The target was a PRC-barrel domain-containing protein from Archaea.

Target sequence: MVKYIAAEELVGKEVVTNDGFDLGKFLDAEINEVTGKLTAMIIDANADSEFVNKLDIKDGKLKINYNSVLAVNDFIVVDRKSL

Starting minibinder sequence: EKKYLKVNKEFTEEQAKRMPKTFRTDKGVVVYDESDGDDANGLILKRLENGSYKTLYLFFDDPEEIKEFLKQ

The two are predicted to dock like this:
């Protein structure tokens, strides 16, 4: 299981929870400009999901803590319990 | 309020220099903060001809994966 990815492969990659809920598609990631730490992943949220709609969505975007990422392969897999 | 850099954007040399721990390899410049230990994640950046930096890889976990990647 791999938790790294080439940046060019990330755009539009689907993001799902480890129990199968579709969160949306990857848009970008944020880095703290002072520390250089990867802090968050920004997702174009799938507003069709009741689960996703209970999350803190702003302007159609969902920001997920980087610690939530479990795996990066054909899908970005996120820990549902961390949400 | 707080300023964040976006991975899909290029970084200026000044932004890259502010990042804490870096070391150069044949695969790029590795950035991670050893002082955070249990929260370590990282990037590999490429220095471009114009002097700015572009993100090549994102590492979401454990610096051991960065070290294993660099051995390849």
């Amino acid at each position: 299981m791999v938790k790294y990815i080439a940046a060019e492969e990330l755009v539009g990659k689907e993001v799902v929870t480890n129990d199968g809920f579709d969160l949306g598609k990857f848009l970008d990631a944020e880095i703290n400009e002072v520390t250089g730490k990867l802090t968050a992943m920004i997702i174009d949220a799938n507003a069709d999901s009741e689960f996703v709609n209970k999350l803190d969505i702003k302007d159609g975007k969902l920001k997920i803590n980087y610690n939530s990422v479990l795996a990066v392969n054909d899908f970005i897999v996120v820990d549902r319990k961390s949400l | 309020e707080k300023k964040y850099l976006k991975v899909n954007k290029e970084f200026t040399e000044e932004q890259a220099k502010r990042m804490p721990k870096t070391f150069r390899t044949d695969k790029g410049v590795v950035v991670y903060d050893e002082s955070d230990g249990d929260d370590a994640n990282g990037l590999i950046l490429k220095r471009l001809e114009n002097g700015s930096y572009k993100t090549l890889y994102l590492f979401f976990d454990d610096p051991e994966e960065i070290k294993e990647f660099l051995k390849q």

All structures and effects on binding described here were computed, and none was tested by experiment.

## Variant 1: Y4->T/D61->N

Y4, in the binder's first strand, lay against target E30, I31 and N32, while the binder's loop residue D61 touched target K3. With both replaced, the variant scored level with the parent sequence, which was kept. T4 still reached target E30 and I31, and N61 hydrogen-bonded to the backbone of target V69. An aromatic ring at position 4 seemed dispensable, at least in this pairing.

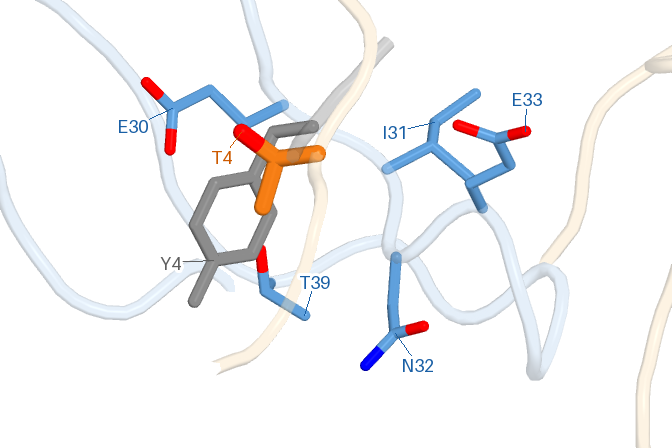
Y4->T near target E30, I31, N32, E33 and T39, with the old side chain gray, the new one orange and target residues blue. Each close-up shows one of several predicted models, with close polar atoms joined by dashes; a bond that most other predictions lack is treated as absent in the text.

## Variant 2: K6->W

Binder K6, also in the first strand, rested on target D28, E30 and I42. Tryptophan left predicted binding essentially unchanged and was not adopted. W6 kept those neighbors and added target A29. Its larger surface may have offset the loss of a positive charge beside acidic residues.

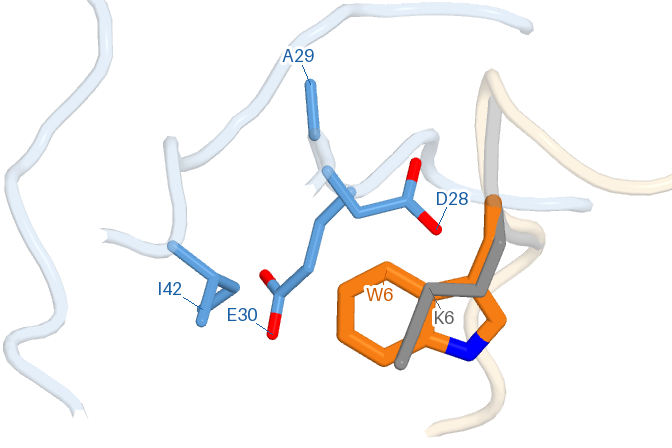
K6->W with target D28, A29, E30 and I42.

## Variant 3: L5->H/A40->P

Binder L5 paired its backbone with target I31 and packed against I31 and E33; A40, in a binder loop, had no lasting contact. This variant scored far below the parent sequence and could not be placed reliably on the target. Histidine may have suited the greasy I31 poorly, or proline may have strained its loop.

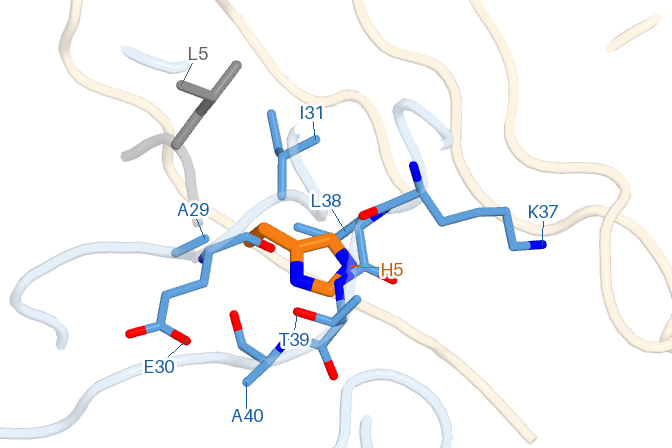
L5->H, with the variant laid onto the parent sequence's pose, near target A29, E30, I31 and K37 through A40.

## Variant 4: M19->R/Q72->R

The binder's loop residue M19 sat against target G36, and its terminal Q72 made no consistent contact. Arginine at both positions was predicted to diminish binding sharply. No dependable binding arrangement emerged. A charged group may be unwelcome against glycine, which offers no countercharge, but the effect of R72 could not be separated out.

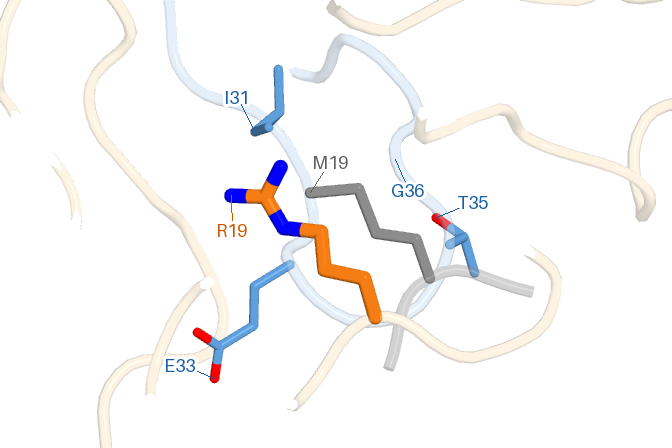
M19->R with target I31, E33, T35 and G36.

## Variant 5: M19->F/T55->N

Here the binder's M19, beside target G36, was replaced along with T55, a fifth-strand residue that grazed target A7. The pair scored below the parent sequence, and its position on the target was uncertain. Asparagine favors strands less than threonine does, which offers a possible explanation, though neither replacement was tested alone.

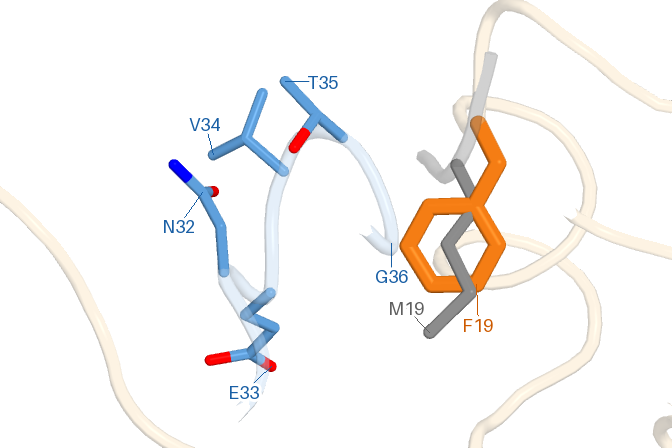
M19->F beside the target stretch from N32 to G36.

## Variant 6: L5->K/R18->E

Binder L5 contacted target I31 and E33, while R18, in the binder's first helix, only brushed target E33 and V34. Predicted binding diminished, and the modeled complex was unreliable. Both variants that put a polar residue at position 5 had now fallen short, hinting at a need for a hydrophobic side chain, although each carried another replacement.

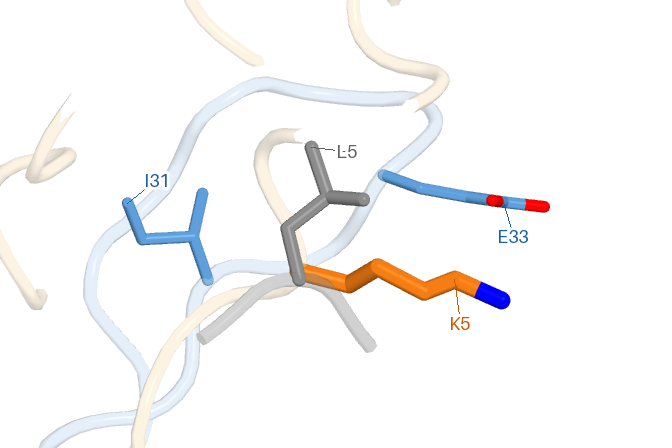
L5->K, with the variant laid onto the parent sequence's pose, near target I31 and E33.

## Variant 7: D36->Y

D36, in a binder loop, formed a salt bridge with target K37. The tyrosine variant scored about even with the parent sequence, which stayed in place. Y36 packed against target K37 and hydrogen-bonded to its backbone, apparently a fair exchange for the charge pair.

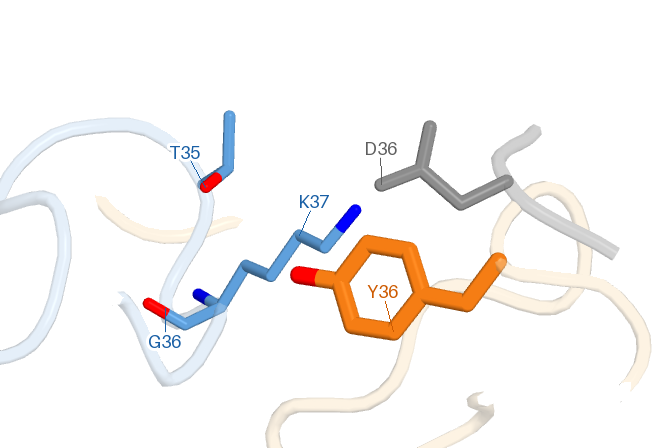
D36->Y, with the old binder laid onto the new pose, near target T35, G36 and K37.

## Variant 8: Y4->L/D39->L

Binder Y4 covered target E30, I31 and N32, and the binder's loop residue D39 lightly touched target N67. Leucine at both sites was predicted to diminish binding, and no trustworthy complex was obtained. Since position 4 had accepted threonine, suspicion fell somewhat more on the loss of polar D39, but leucine could have been a poor fit at either site.

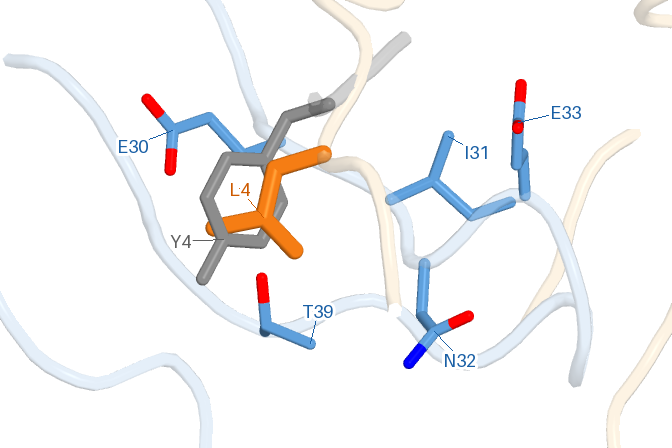
Y4->L with target E30 through E33 and T39.

## Variant 9: M19->F/E65->A

Binder M19 touched target G36, and E65, in the binder's second helix, skimmed target M1 and K3. This combination scored above the parent sequence and took its place.

F19 spread across target E33, T35 and G36, and A65 settled against target K3, while binder D36 lost its hold on target K37. A flat ring could plausibly cover the glycine-containing loop well, and alanine favors helices. Yet M19->F had also appeared in variant 5, so its value evidently depended on the accompanying replacement, or the gain came from A65.

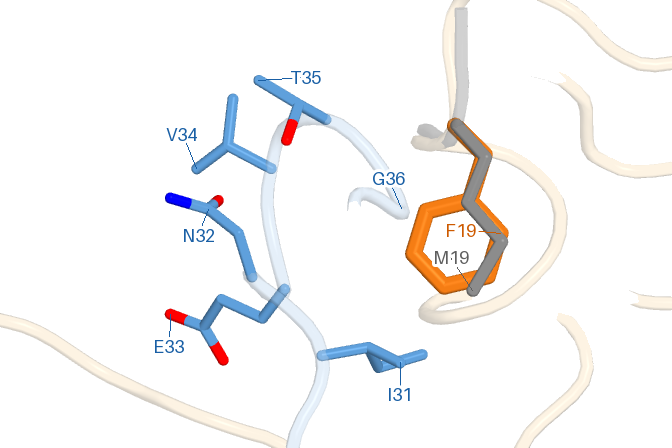
M19->F beside the target stretch from I31 to G36.

## Variant 10: F60->L/D61->N

In the new parent sequence, binder F60 made a backbone hydrogen bond with target K3 and packed against target I5, Y66, V69 and V72. Its loop neighbor D61 had no stable contact. The two replacements were predicted to boost binding, and both were carried forward.

L60 touched target A71, and N61 met target N67. Elsewhere, binder D36 regained its salt bridge with target K37, binder D39 hydrogen-bonded to K37 through the backbone, and binder V7 packed on target I31 as L5 ceased to. The smaller leucine may have let the interface resettle, though the credit belongs to the pair.

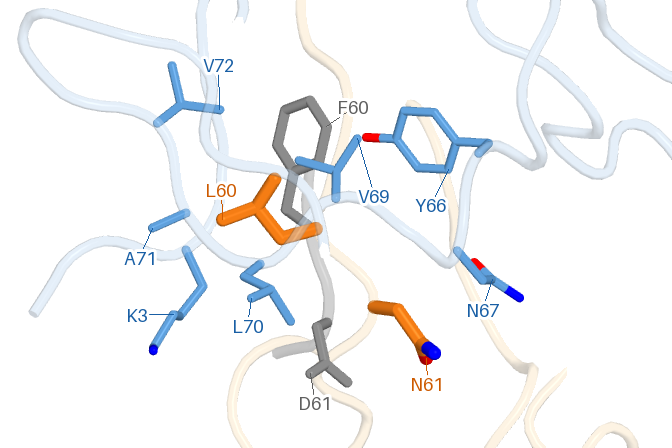
F60->L/D61->N with target K3, Y66, N67 and V69 through V72.

## Variant 11: D39->N

Binder D39, with its backbone hydrogen bond to target K37, was exchanged for its neutral counterpart. The variant scored below the parent sequence. N39 lay against target N67 instead, and binder N41 lost touch with target Y66. Together with variant 8, this suggested that a negative charge was useful near the target's lysine.

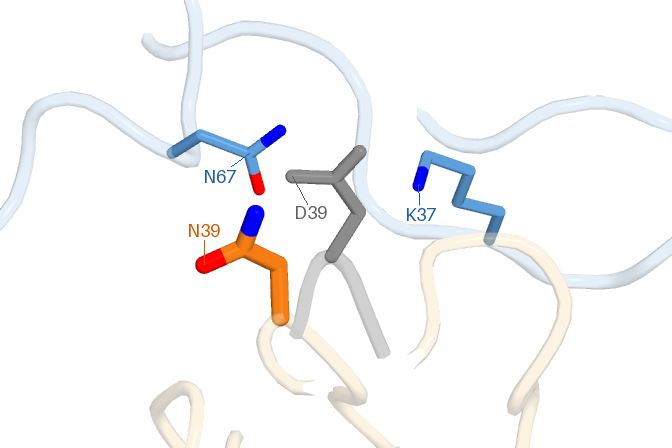
D39->N with target K37 and N67.

## Variant 12: N41->L/F59->I

The binder's loop residue N41 hydrogen-bonded to the backbone of target L38 and packed against L38 and Y66. F59, in the binder's fifth strand, rested on target Y4 and made a backbone hydrogen bond to target Y66. Replacing both was predicted to diminish binding greatly.

L41 held no lasting contact, and I59 only grazed target K3 and Y4. Binder D39, L58 and L60 also lost contacts. Leucine cannot hydrogen-bond through its side chain and isoleucine lacks a broad ring, so either could have loosened this region.

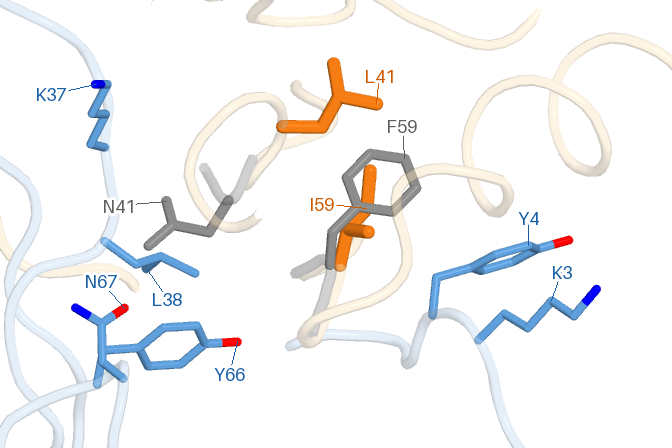
N41->L/F59->I with target K3, Y4, K37, L38, Y66 and N67.

## Variant 13: Y57->F/A65->L

Y57, in the binder's fifth strand, lay along target Y4, I5 and A6, and binder A65 touched target K3. The variant landed far below the parent sequence in score.

F57 kept the same neighbors, whereas L65 met target Y4. Binder L60 gained target Y66, but binder N41 and F59 lost it, and binder L58 left target A7. Extra bulk at position 65 may have shifted the interface, although the missing hydroxyl at 57 could also have mattered.

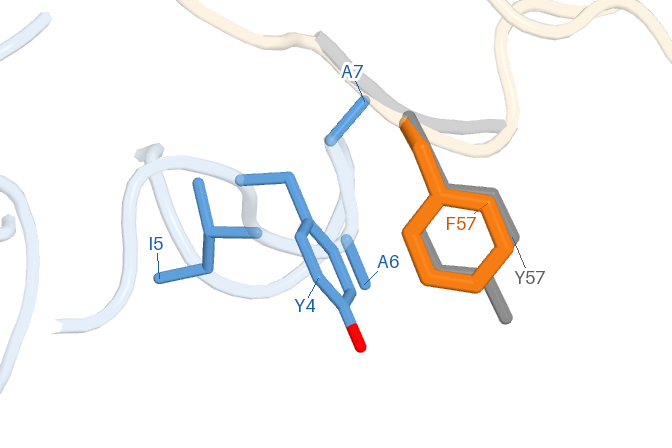
Y57->F with target Y4, I5, A6 and A7.

## Variant 14: F69->M

From the binder's second helix, F69 packed against target Y4. Methionine here was predicted to diminish binding. M69 still reached that tyrosine, but a flexible chain probably supported it less well than a rigid aromatic ring.

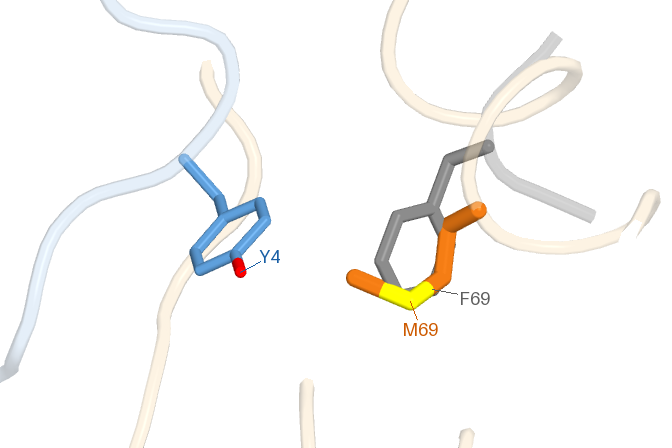
F69->M with target Y4.

## Variant 15: F59->Y

This replacement added a hydroxyl to binder F59, which contacted target Y4 and Y66. The variant scored far below the parent sequence. Y59 remained against target Y4, but the backbone hydrogen bond to Y66 disappeared, as did contacts from binder V31, D39 and N41. The site may have lacked room, or a partner, for the hydroxyl.

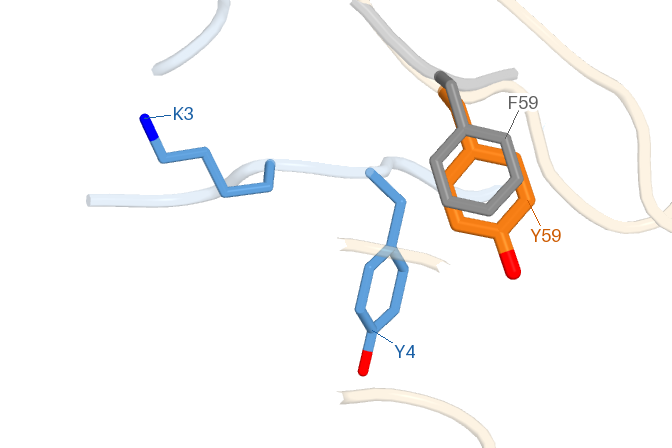
F59->Y with target K3 and Y4.

## Variant 16: P20->L/F59->Y

The binder's loop residue P20 sat on target T35, and F59 contacted target Y4 and Y66. With both replaced, predicted binding diminished steeply.

L20 formed a backbone hydrogen bond with target V34, and binder R18, L60 and Q72 gained contacts. However, Y59 again lacked the bond to target Y66, and binder N61 left target N67. Since F59->Y alone had been costly, it was the likely cause, and the added contacts did not compensate.

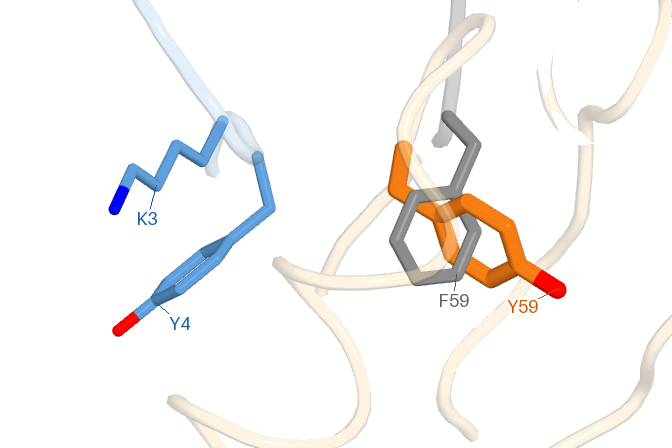
F59->Y beside target K3 and Y4.

## Variant 17: R18->Y

Binder R18 made only glancing contact with target E33 and V34. Tyrosine in its place scored below the parent sequence. Y18 was just as peripheral, and binder L60 lost target A71. The contacts explained little, though both replacements tried here removed a positive charge near the acidic E33.

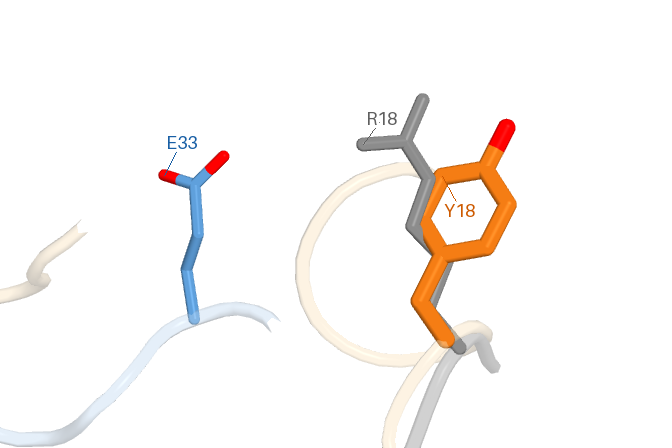
R18->Y with target E33.

## Variant 18: K2->E

K2, near the binder's amino terminus, had no persistent contact with the target. Reversing its charge was predicted to boost binding substantially, and this variant became the parent sequence.

E2 also stayed clear of the target. Elsewhere, binder D39 took over the salt bridge to target K37 from D36, lost its backbone bond to K37 and hydrogen-bonded to target N67, while binder L60 moved from target A71 to I5. The effect was presumably indirect, and the contacts did not reveal its cause.

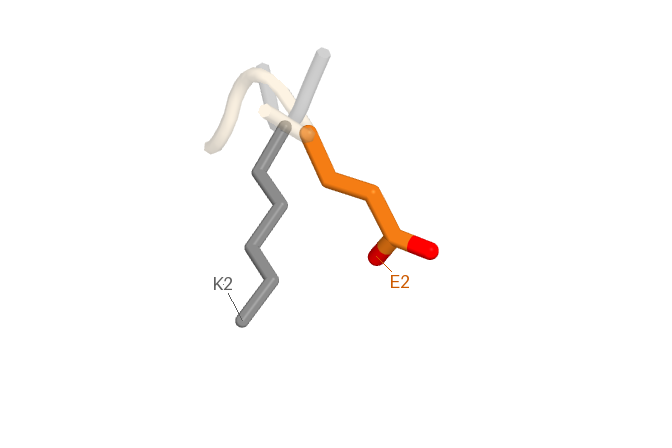
K2->E, with no target residue close enough to be drawn.

## What the predictions favor

The best design was variant 18, carrying K2->E/M19->F/F60->L/D61->N/E65->A. It scored far above the starting sequence, and its interface was modeled with confidence.

Final sequence: EEKYLKVNKEFTEEQAKRFPKTFRTDKGVVVYDESDGDDANGLILKRLENGSYKTLYLFLNDPEAIKEFLKQ

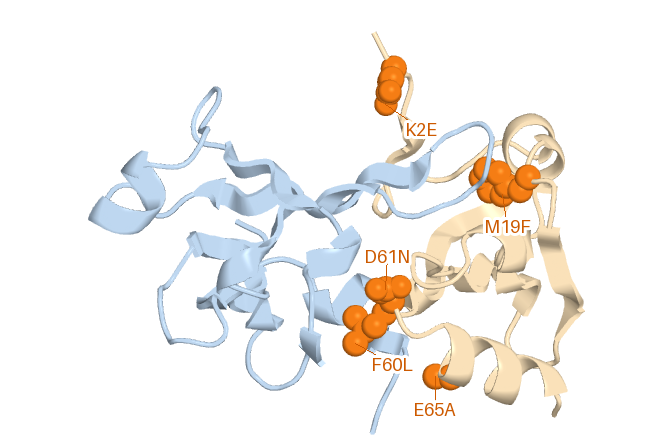
The final complex, with the target pale blue, the binder pale orange and side chains that differ from the start as orange spheres.

The predictions favor a binder that pairs its backbone with two stretches of the target: binder L5 and V7 with target I31 and A29, and binder L56, L58 and L60 with target A7, I5 and K3. Hydrophobic side chains accompany this pairing, with binder V7, F11 and L43 on target I31, and binder L58 against target L10 and L38.

The clearest side-chain preferences are phenylalanine at binder positions 59 and 69, both against target Y4, and aspartate at 39, near target K37 and N67. Arginine at 18 and glutamate at 2 are also favored, despite little or no direct contact. Evidence from paired replacements supports hydrogen-bonding N41 by target L38, a small residue at 65, F19 over the target's E33 to G36 loop, and L60 with N61. Binder positions 6 and 36 appear able to accept aromatic residues, without gain.

The predictions argue against tyrosine at binder position 59, methionine at 69 and removing the charge at 39. More tentatively, they discourage polar residues at 5, arginine at 19 and leucine at 41 or 65.